A tryptophan sits on a loop just ahead of the paired cysteines of this target, a bacterial thioredoxin domain-containing protein. The site around it includes a phenylalanine, the start of a helix and a run of acidic residues. The binder is an 88-residue minibinder that meets this surface with two helices.

Target sequence: MKQEITKADAWLVVCLCADWCGTCKQYRQPFEALAAQFPQMRFVWLDVEDREDVAGDLDIETFPSILVAQGEQARFLGPVLPQSGVLARMLQSLPTDAAARPADVLEAQDLLQRLLRADDLQDVLR

Starting binder: MSEEEEEELEKKIEAVKEKRRARWKAIREIFETAWDKFMELRKEAGGGLDDEEDELLEQARDKIMQKMYKFQRAQFKALKKELKKKAQ

Modelled complex:
Amino acid sequence: MKQEITKADAWLVVCLCADWCGTCKQYRQPFEALAAQFPQMRFVWLDVEDREDVAGDLDIETFPSILVAQGEQARFLGPVLPQSGVLARMLQSLPTDAAARPADVLEAQDLLQRLLRADDLQDVLR
Amino acid sequence: MSEEEEEELEKKIEAVKEKRRARWKAIREIFETAWDKFMELRKEAGGGLDDEEDELLEQARDKIMQKMYKFQRAQFKALKKELKKKAQ
Repeated sequence: MKQEITKADAWLVVCLCADWCGTCKQYRQPFEALAAQFPQMRFVWLDVEDREDVAGDLDIETFPSILVAQGEQARFLGPVLPQSGVLARMLQSLPTDAAARPADVLEAQDLLQRLLRADDLQDVLR
Repeated sequence: MSEEEEEELEKKIEAVKEKRRARWKAIREIFETAWDKFMELRKEAGGGLDDEEDELLEQARDKIMQKMYKFQRAQFKALKKELKKKAQ
């Protein structure tokens, strides 16, 4: 069953990937395992070439990249090394760091708005 | 800029975007085919018995693919900027 999460309290974690990216393919299973550790958060796998309608003109320098958002506020956007444990530590700390924001807040907010408007995104575990 | 001029600009940008997608796909397929053949011949020559070497090759492939992706995106951004400049 899908778990309904209110807009204001919802945590969203999106892996931005491309089909040709070997690092992304290796990260899929660790990303799913992480989703199981944070069942209260929604984890989404987004191929930026398959979903250009959502990714838009986003200029990703390194794949994979991660967007973390709470409600309508982007909290992080950038590359995360799959094997460093950085994402797990970030997800543990962001709920208590109310000031954390991406370096390019406008780009992250634009991406987030397109993500929130999409009605066909599926959680990686659900 | 008039509504007709804006519509024409958007049409040109979409055409450039579509050509870019097709070219990027073609470049990617050429590279992937060549890479697969390289790995096949390396295996036939007795390669692939060293996990460290295989990992380094996978990292190198990934770095090349990401650089090629980045370059084609930068070229598209430059062309889009030029189209907007010419429309004014």

All structures and binding outcomes here come from computational prediction, and none has been measured.

At the start, the binder surrounds target W20 with W24 and R28 from helix 1 and M65, Q66 and Y69 from helix 2. Binder R61 and D62 hydrogen-bond to the target backbone at W20 and G22, while binder R21, K77 and K80 pair with the target's E52, D59 and D57. Each design is built on, and compared with, the best so far, which I call the reference.

The first design combines R to Y at position 28 with Y to L at position 69, and its predicted interaction with the target suffers badly. In the reference both residues lie against target W20, and binder Y69 also reaches target E49 and F63. The variant cannot be placed on the target with confidence, so there are no new contacts to read. Disturbing two neighbours of the tryptophan may be too much, but I cannot divide the blame. Neither mutation is kept.

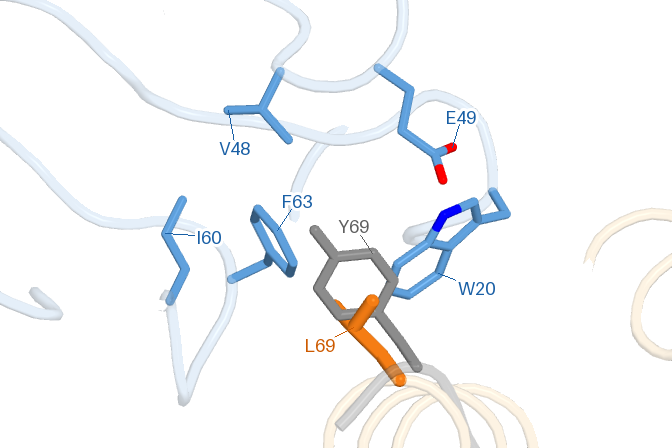
Y to L at position 69, laid onto the starting pose near target W20, E49 and F63, with the old side chain gray, the new one orange and target residues blue. Only one of the repeated predictions is pictured each time, with dashes for its possible hydrogen bonds; the discussion ignores those that don't recur across predictions.

With only Y to F at position 69, the binder is predicted to bind about as strongly as the reference. The phenylalanine covers the same target residues, W20, E49 and F63, which suggests that the hydroxyl adds little here. Binder K77 picks up contact with target D57, to no evident gain, and the starting design remains the reference.

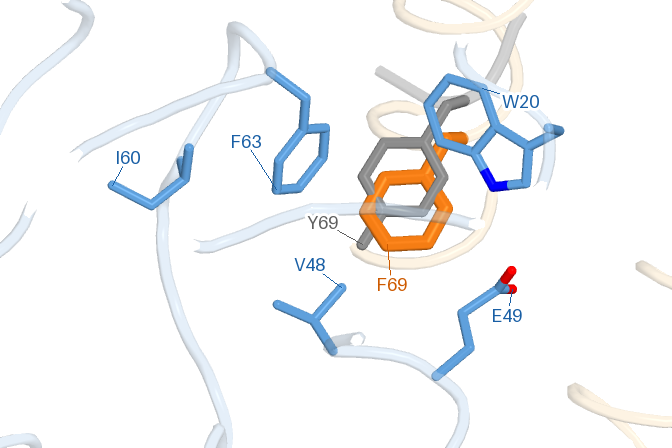
Y to F at position 69, with target W20, V48, E49, I60 and F63.

R to F at position 21 together with K to N at position 70 leaves modelled binding essentially flat. On helix 1, the arginine's salt bridge to target E52 gives way to a ring resting on target E49. On helix 2, position 70 only grazes the target loop around E61, before and after. New contacts elsewhere, including a salt bridge from binder R28 to target E49, may offset the lost charge pair. The pair is not carried forward.

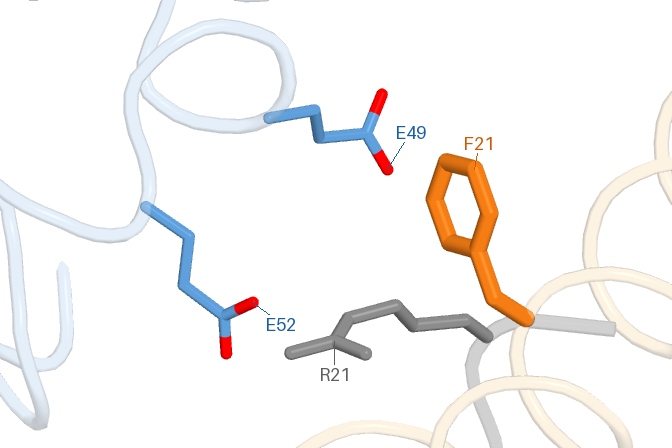
R to F at position 21, beside target E49 and E52.

Once D to Y at position 62 is in place, the binder is expected to hold the target more loosely. The aspartate, on helix 2, hydrogen-bonds to target T23 and the backbone of G22. These begin a helix, where exposed backbone amides generally welcome a carboxylate. Tyrosine trades those bonds for packing on target W20 and C21, while binder W24 loses its packing on target W20 and binder Q66 leaves target F63. The ring seems a poor exchange, and D62 stays.

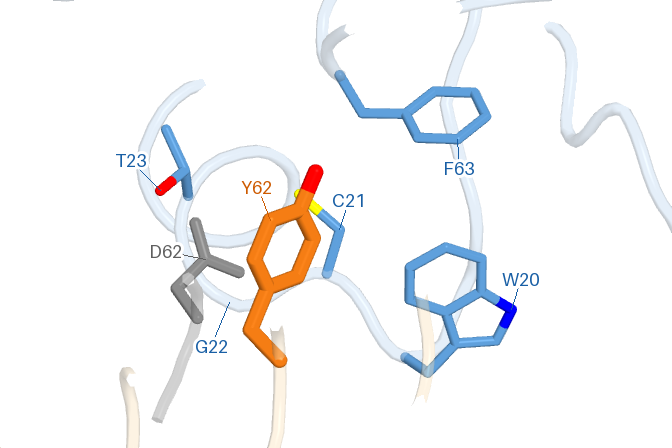
D to Y at position 62, with target W20, C21, G22, T23 and F63.

With Q to M at position 66, the predicted interaction benefits. Glutamine at this helix 2 position touches target W20 and F63 and hydrogen-bonds to the F63 backbone. Methionine gives up that bond, keeps both aromatic neighbours and extends to target I60 and T62. A flexible, nonpolar chain probably fits better between the tryptophan and this loop. Binder R28 and R73 also gain salt bridges to target E49 and D57, respectively. This design becomes the reference.

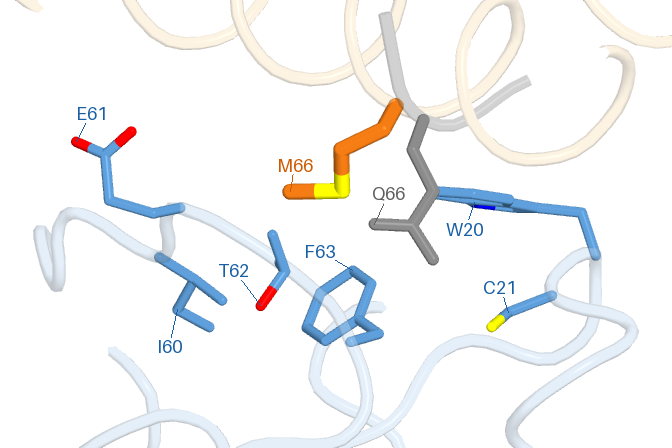
Q to M at position 66, among target W20, I60, T62 and F63.

A design carrying R to M at position 28 and Y to F at position 69 is computed to bind more weakly than the reference. Binder M28 still touches target W20 but cannot form the salt bridge to E49, while binder F69 keeps the tyrosine's contacts and adds target V48. Nearby, binder W24 lets go of both W20 and E49 on the target. Since F69 alone is neutral in the starting design, I suspect M28 or the combination. Both are dropped.

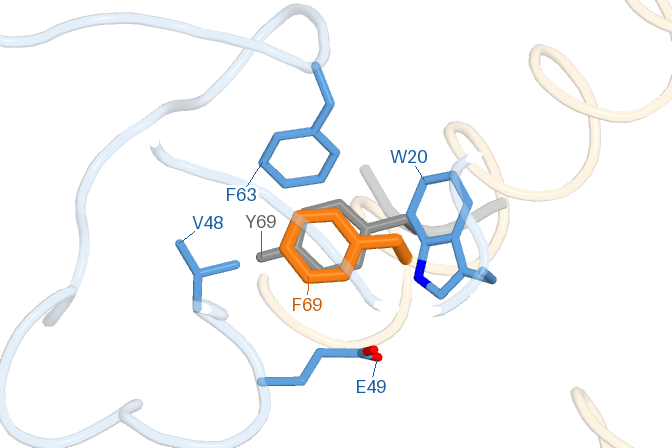
Y to F at position 69, with target W20, V48, E49 and F63.

R to K at position 73 leaves predicted binding about level. The arginine, on helix 2, pairs with target D57 and hydrogen-bonds to the backbone of target G56, whereas lysine merely brushes target E52 and G56. Those polar contacts apparently contribute little, perhaps because water competes well for them. The reference keeps R73.

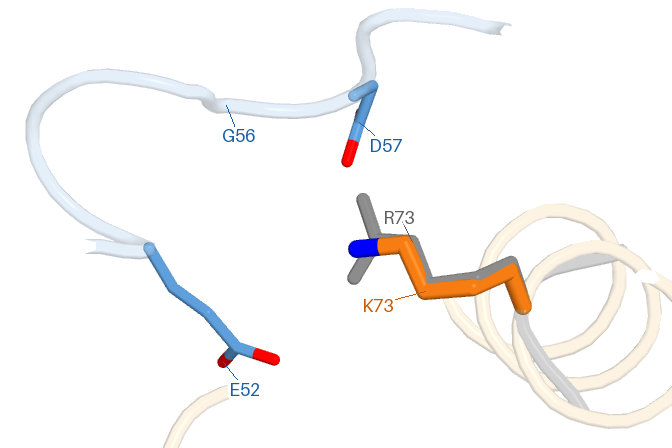
R to K at position 73, near target E52, G56 and D57.

After K to R at position 17, the binder is expected to bind much as before. The lysine, on helix 1, leans on target E52, and the arginine hardly reaches it. The charge is conserved and no new interaction forms, which fits the unchanged result. The mutation is not retained.

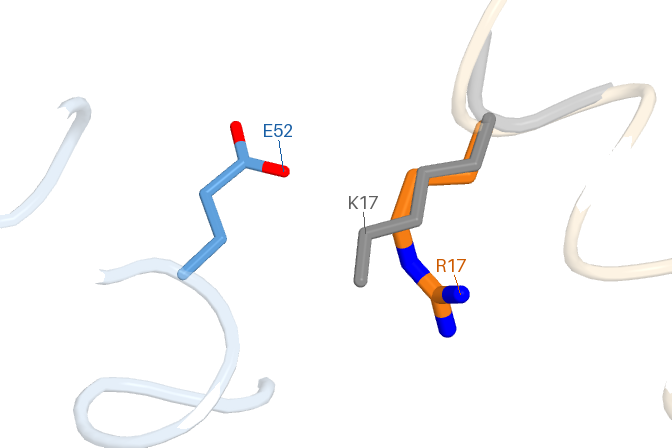
K to R at position 17, next to target E52.

The next design pairs E to M at position 58 with K to R at position 70, and the modelled interaction improves. Binder E58 has no consistent partner, but methionine lies across target G22, T23 and Q26, extending the footprint of helix 2. Binder R70 still packs against target E61, as the lysine does, but moves the salt bridge from E61 to target D59. Binder D62 also gains contact with target C21, and binder R73 with target E52. Either the added packing or the new charge pairing could be responsible, and both mutations enter the reference.

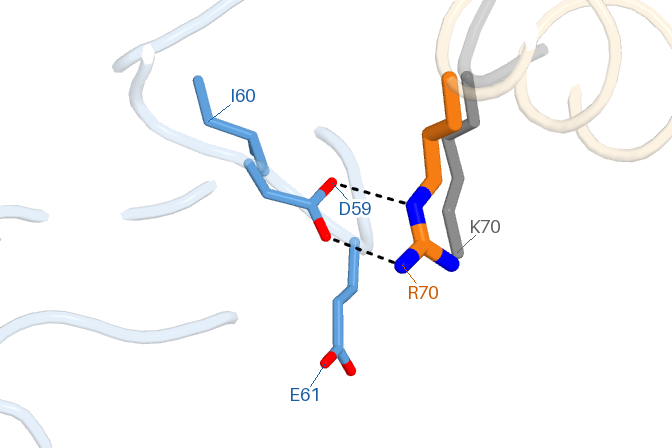
K to R at position 70, with target D59, I60 and E61.

With W to E at position 24, the binder is predicted to bind more weakly than this new reference. The binder's tryptophan packs against target W20 and E49 and donates a hydrogen bond to E49. Glutamate makes no lasting contact. It lacks the broad ring, and its charge is probably unwelcome beside an acidic patch. W24 stays.

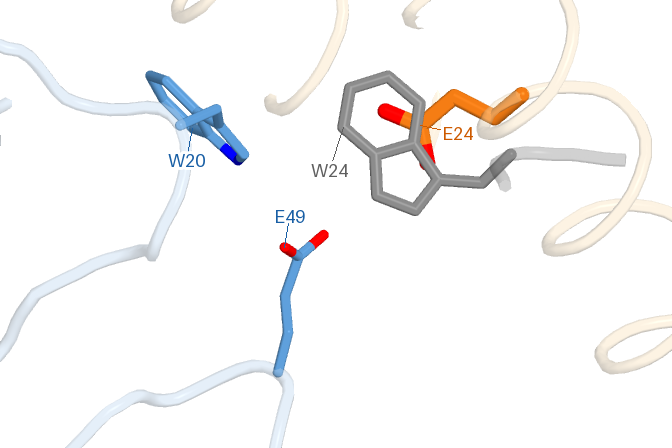
W to E at position 24, with target W20 and E49.

K to R at position 17 plus D to N at position 62 brings computed binding down. Position 17 only skims target E52 with either side chain. Asparagine keeps a hydrogen bond to target T23 but loses the aspartate's bonds to the G22 and T23 backbone and its packing on C21, and binder M58 slips off target G22 and Q26. As R17 is neutral in an earlier reference, N62 is the likelier cause. The amide is nearly the same size as the acid, which suggests that the carboxylate itself matters. Neither mutation is kept.

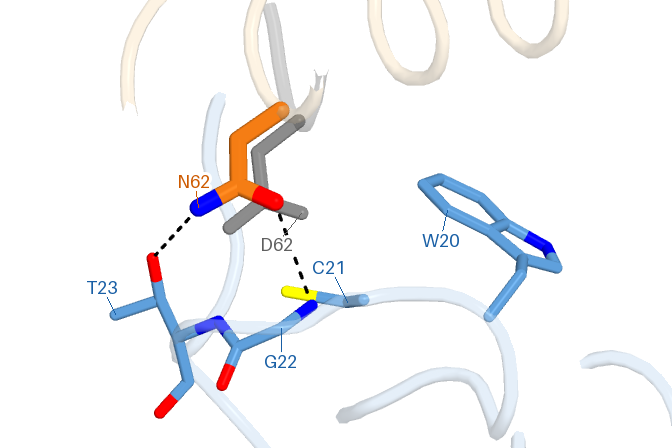
D to N at position 62, beside target W20, C21, G22 and T23.

Once W to K at position 24 is introduced, the binder is expected to hold on more loosely. Lysine does form salt bridges with target E49 and E52, but the ring's packing on target W20 is gone. Binder R28 shifts from target E49 to D19, and binder R73 loses its bridges to target E52 and D57. With both charges faring worse at position 24, the missing indole is the simplest explanation, and the reference is unchanged.

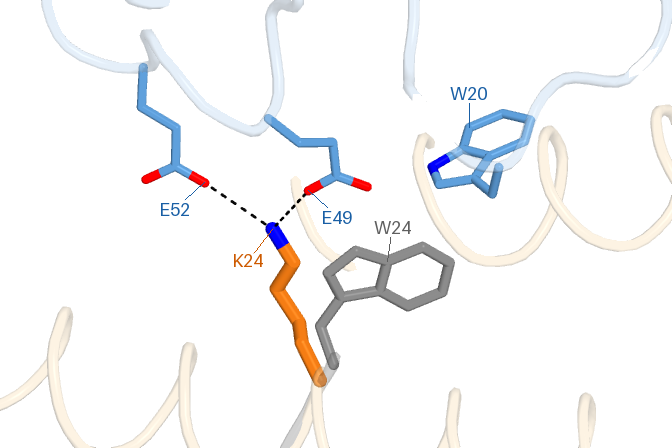
W to K at position 24, with target W20, E49 and E52.

With R to V at position 61, the predicted interaction suffers heavily. The arginine reaches from helix 2 to hydrogen-bond with the backbone of target W20, while the short valine finds no stable contact. Binder R73 again loses its salt bridges. The backbone bond may help fix the binder against the tryptophan loop, and a β-branched residue is also less comfortable in a helix, though the contacts alone hardly explain so large a drop. R61 is retained.

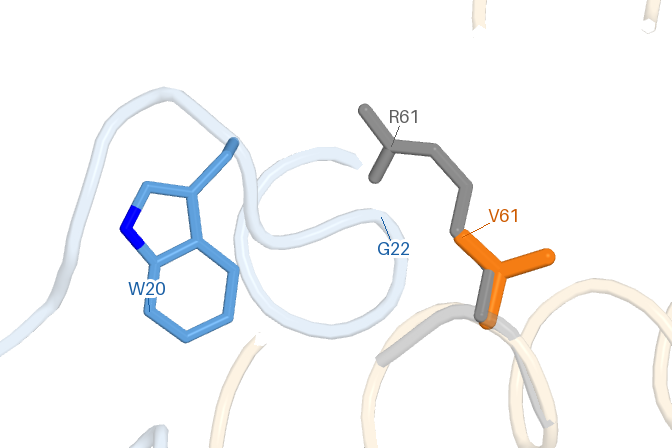
R to V at position 61, near target W20 and G22.

A design with R to V at position 28 and E to R at position 55 is modelled to bind about as strongly as the reference. Valine still touches target W20 without bridging to E49, and binder R55, on helix 2, loses the glutamate's hydrogen bond to target Q26. Unless the mutations offset each other, both polar contacts look dispensable. That also cautions against blaming the earlier M28 result simply on a lost salt bridge. The reference stands.

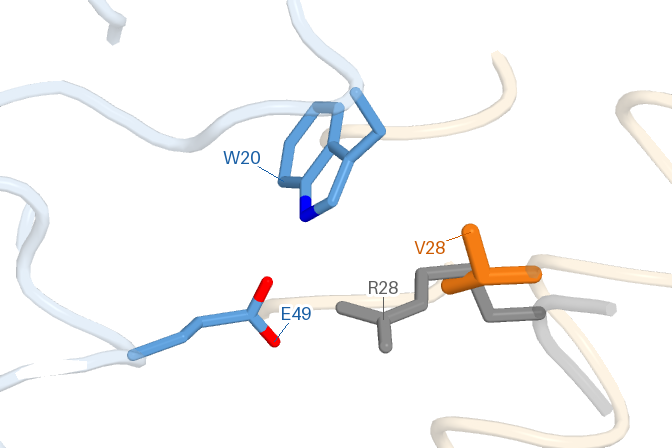
R to V at position 28, with target W20 and E49.

D to Q at position 62 with M to F at position 66 sends predicted binding sharply down. Glutamine loses the aspartate's hydrogen bonds and sits only loosely by target C21, G22 and T23. Phenylalanine keeps contact with the target loop from I60 to F63 but no longer touches W20. Binder R61 also loses its backbone bond, and binder M58 its packing on target G22 and Q26. The grip around the tryptophan seems to loosen as a whole, though neither mutation's share can be separated. Both are discarded.

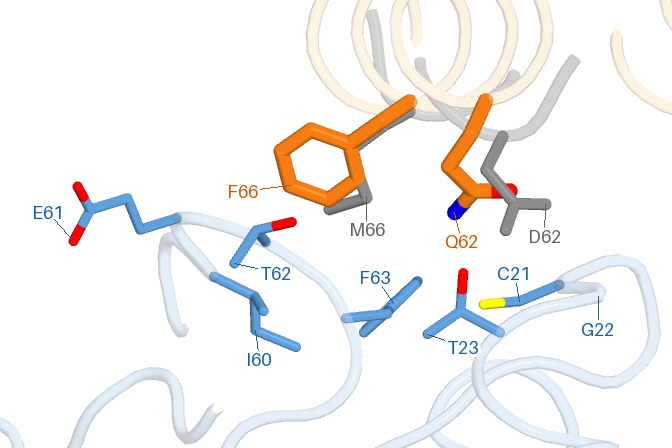
D to Q at position 62 and M to F at position 66, with target C21 to T23 and I60 to F63.

With R to M at position 73 and K to R at position 77 in place, the binder is predicted to bind more tightly. Methionine gives up the arginine's polar contacts with target E52, G56 and D57 and simply rests against D57. A turn along helix 2, binder K77 only packs on target D57, whereas R77 also hydrogen-bonds to its backbone and forms a salt bridge with target D59. Binder F76 joins the packing on D57. Closer coverage of this acidic loop plausibly outweighs the lost charge pairs, but the credit belongs to the two mutations jointly, and both are kept.

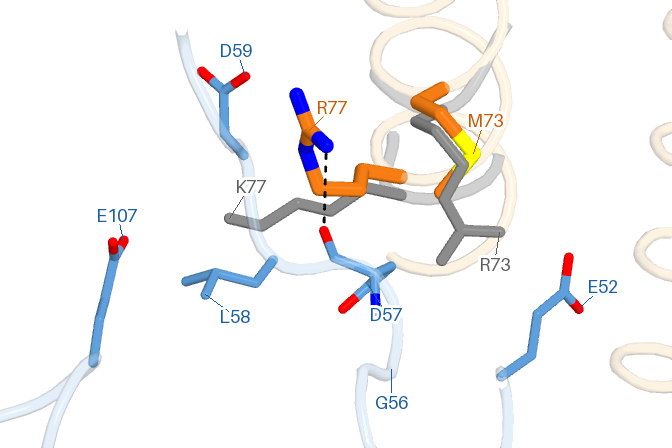
R to M at position 73 and K to R at position 77, near target E52, G56, D57 and D59.

That design is the best overall, with a confidently modelled interface and far better predicted binding than the start. It carries M58, M66, R70, M73 and R77.

Final binder: MSEEEEEELEKKIEAVKEKRRARWKAIREIFETAWDKFMELRKEAGGGLDDEEDELLMQARDKIMMKMYRFQMAQFRALKKELKKKAQ

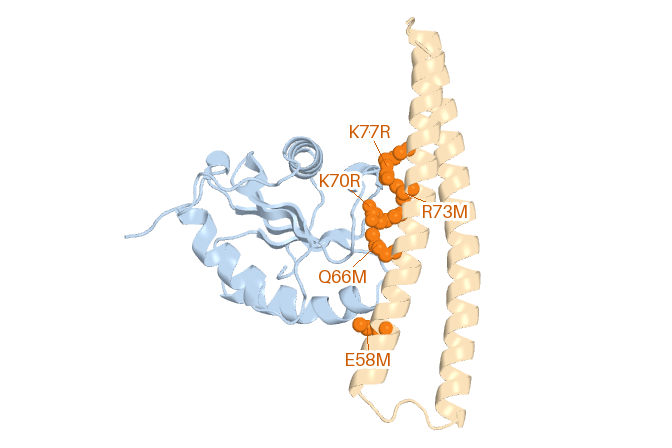
The whole final complex, with the target pale blue, the binder pale orange and side chains that differ from the start as orange spheres.

The predictions favor a binder that wraps target W20 in aromatic and flexible nonpolar side chains: tryptophan at position 24, methionine at 66 beside the untested M65, and probably a ring at 69, where phenylalanine can match tyrosine. Next to that cluster they favor two anchors to the target backbone, arginine at 61 for the tryptophan loop and aspartate at 62 for the start of the helix. Toward the edges, they favor methionines at 58 and 73 combined with arginines at 70 and 77 that reach target D59, although these are supported only as pairs. Binder positions 17, 21 and 55 appear more forgiving, and the evidence at 28 is mixed. The predictions argue against a charged residue at 24, valine at 61, an amide or bulky ring at 62, and combined changes that pull the binder's side chains away from the target's tryptophan.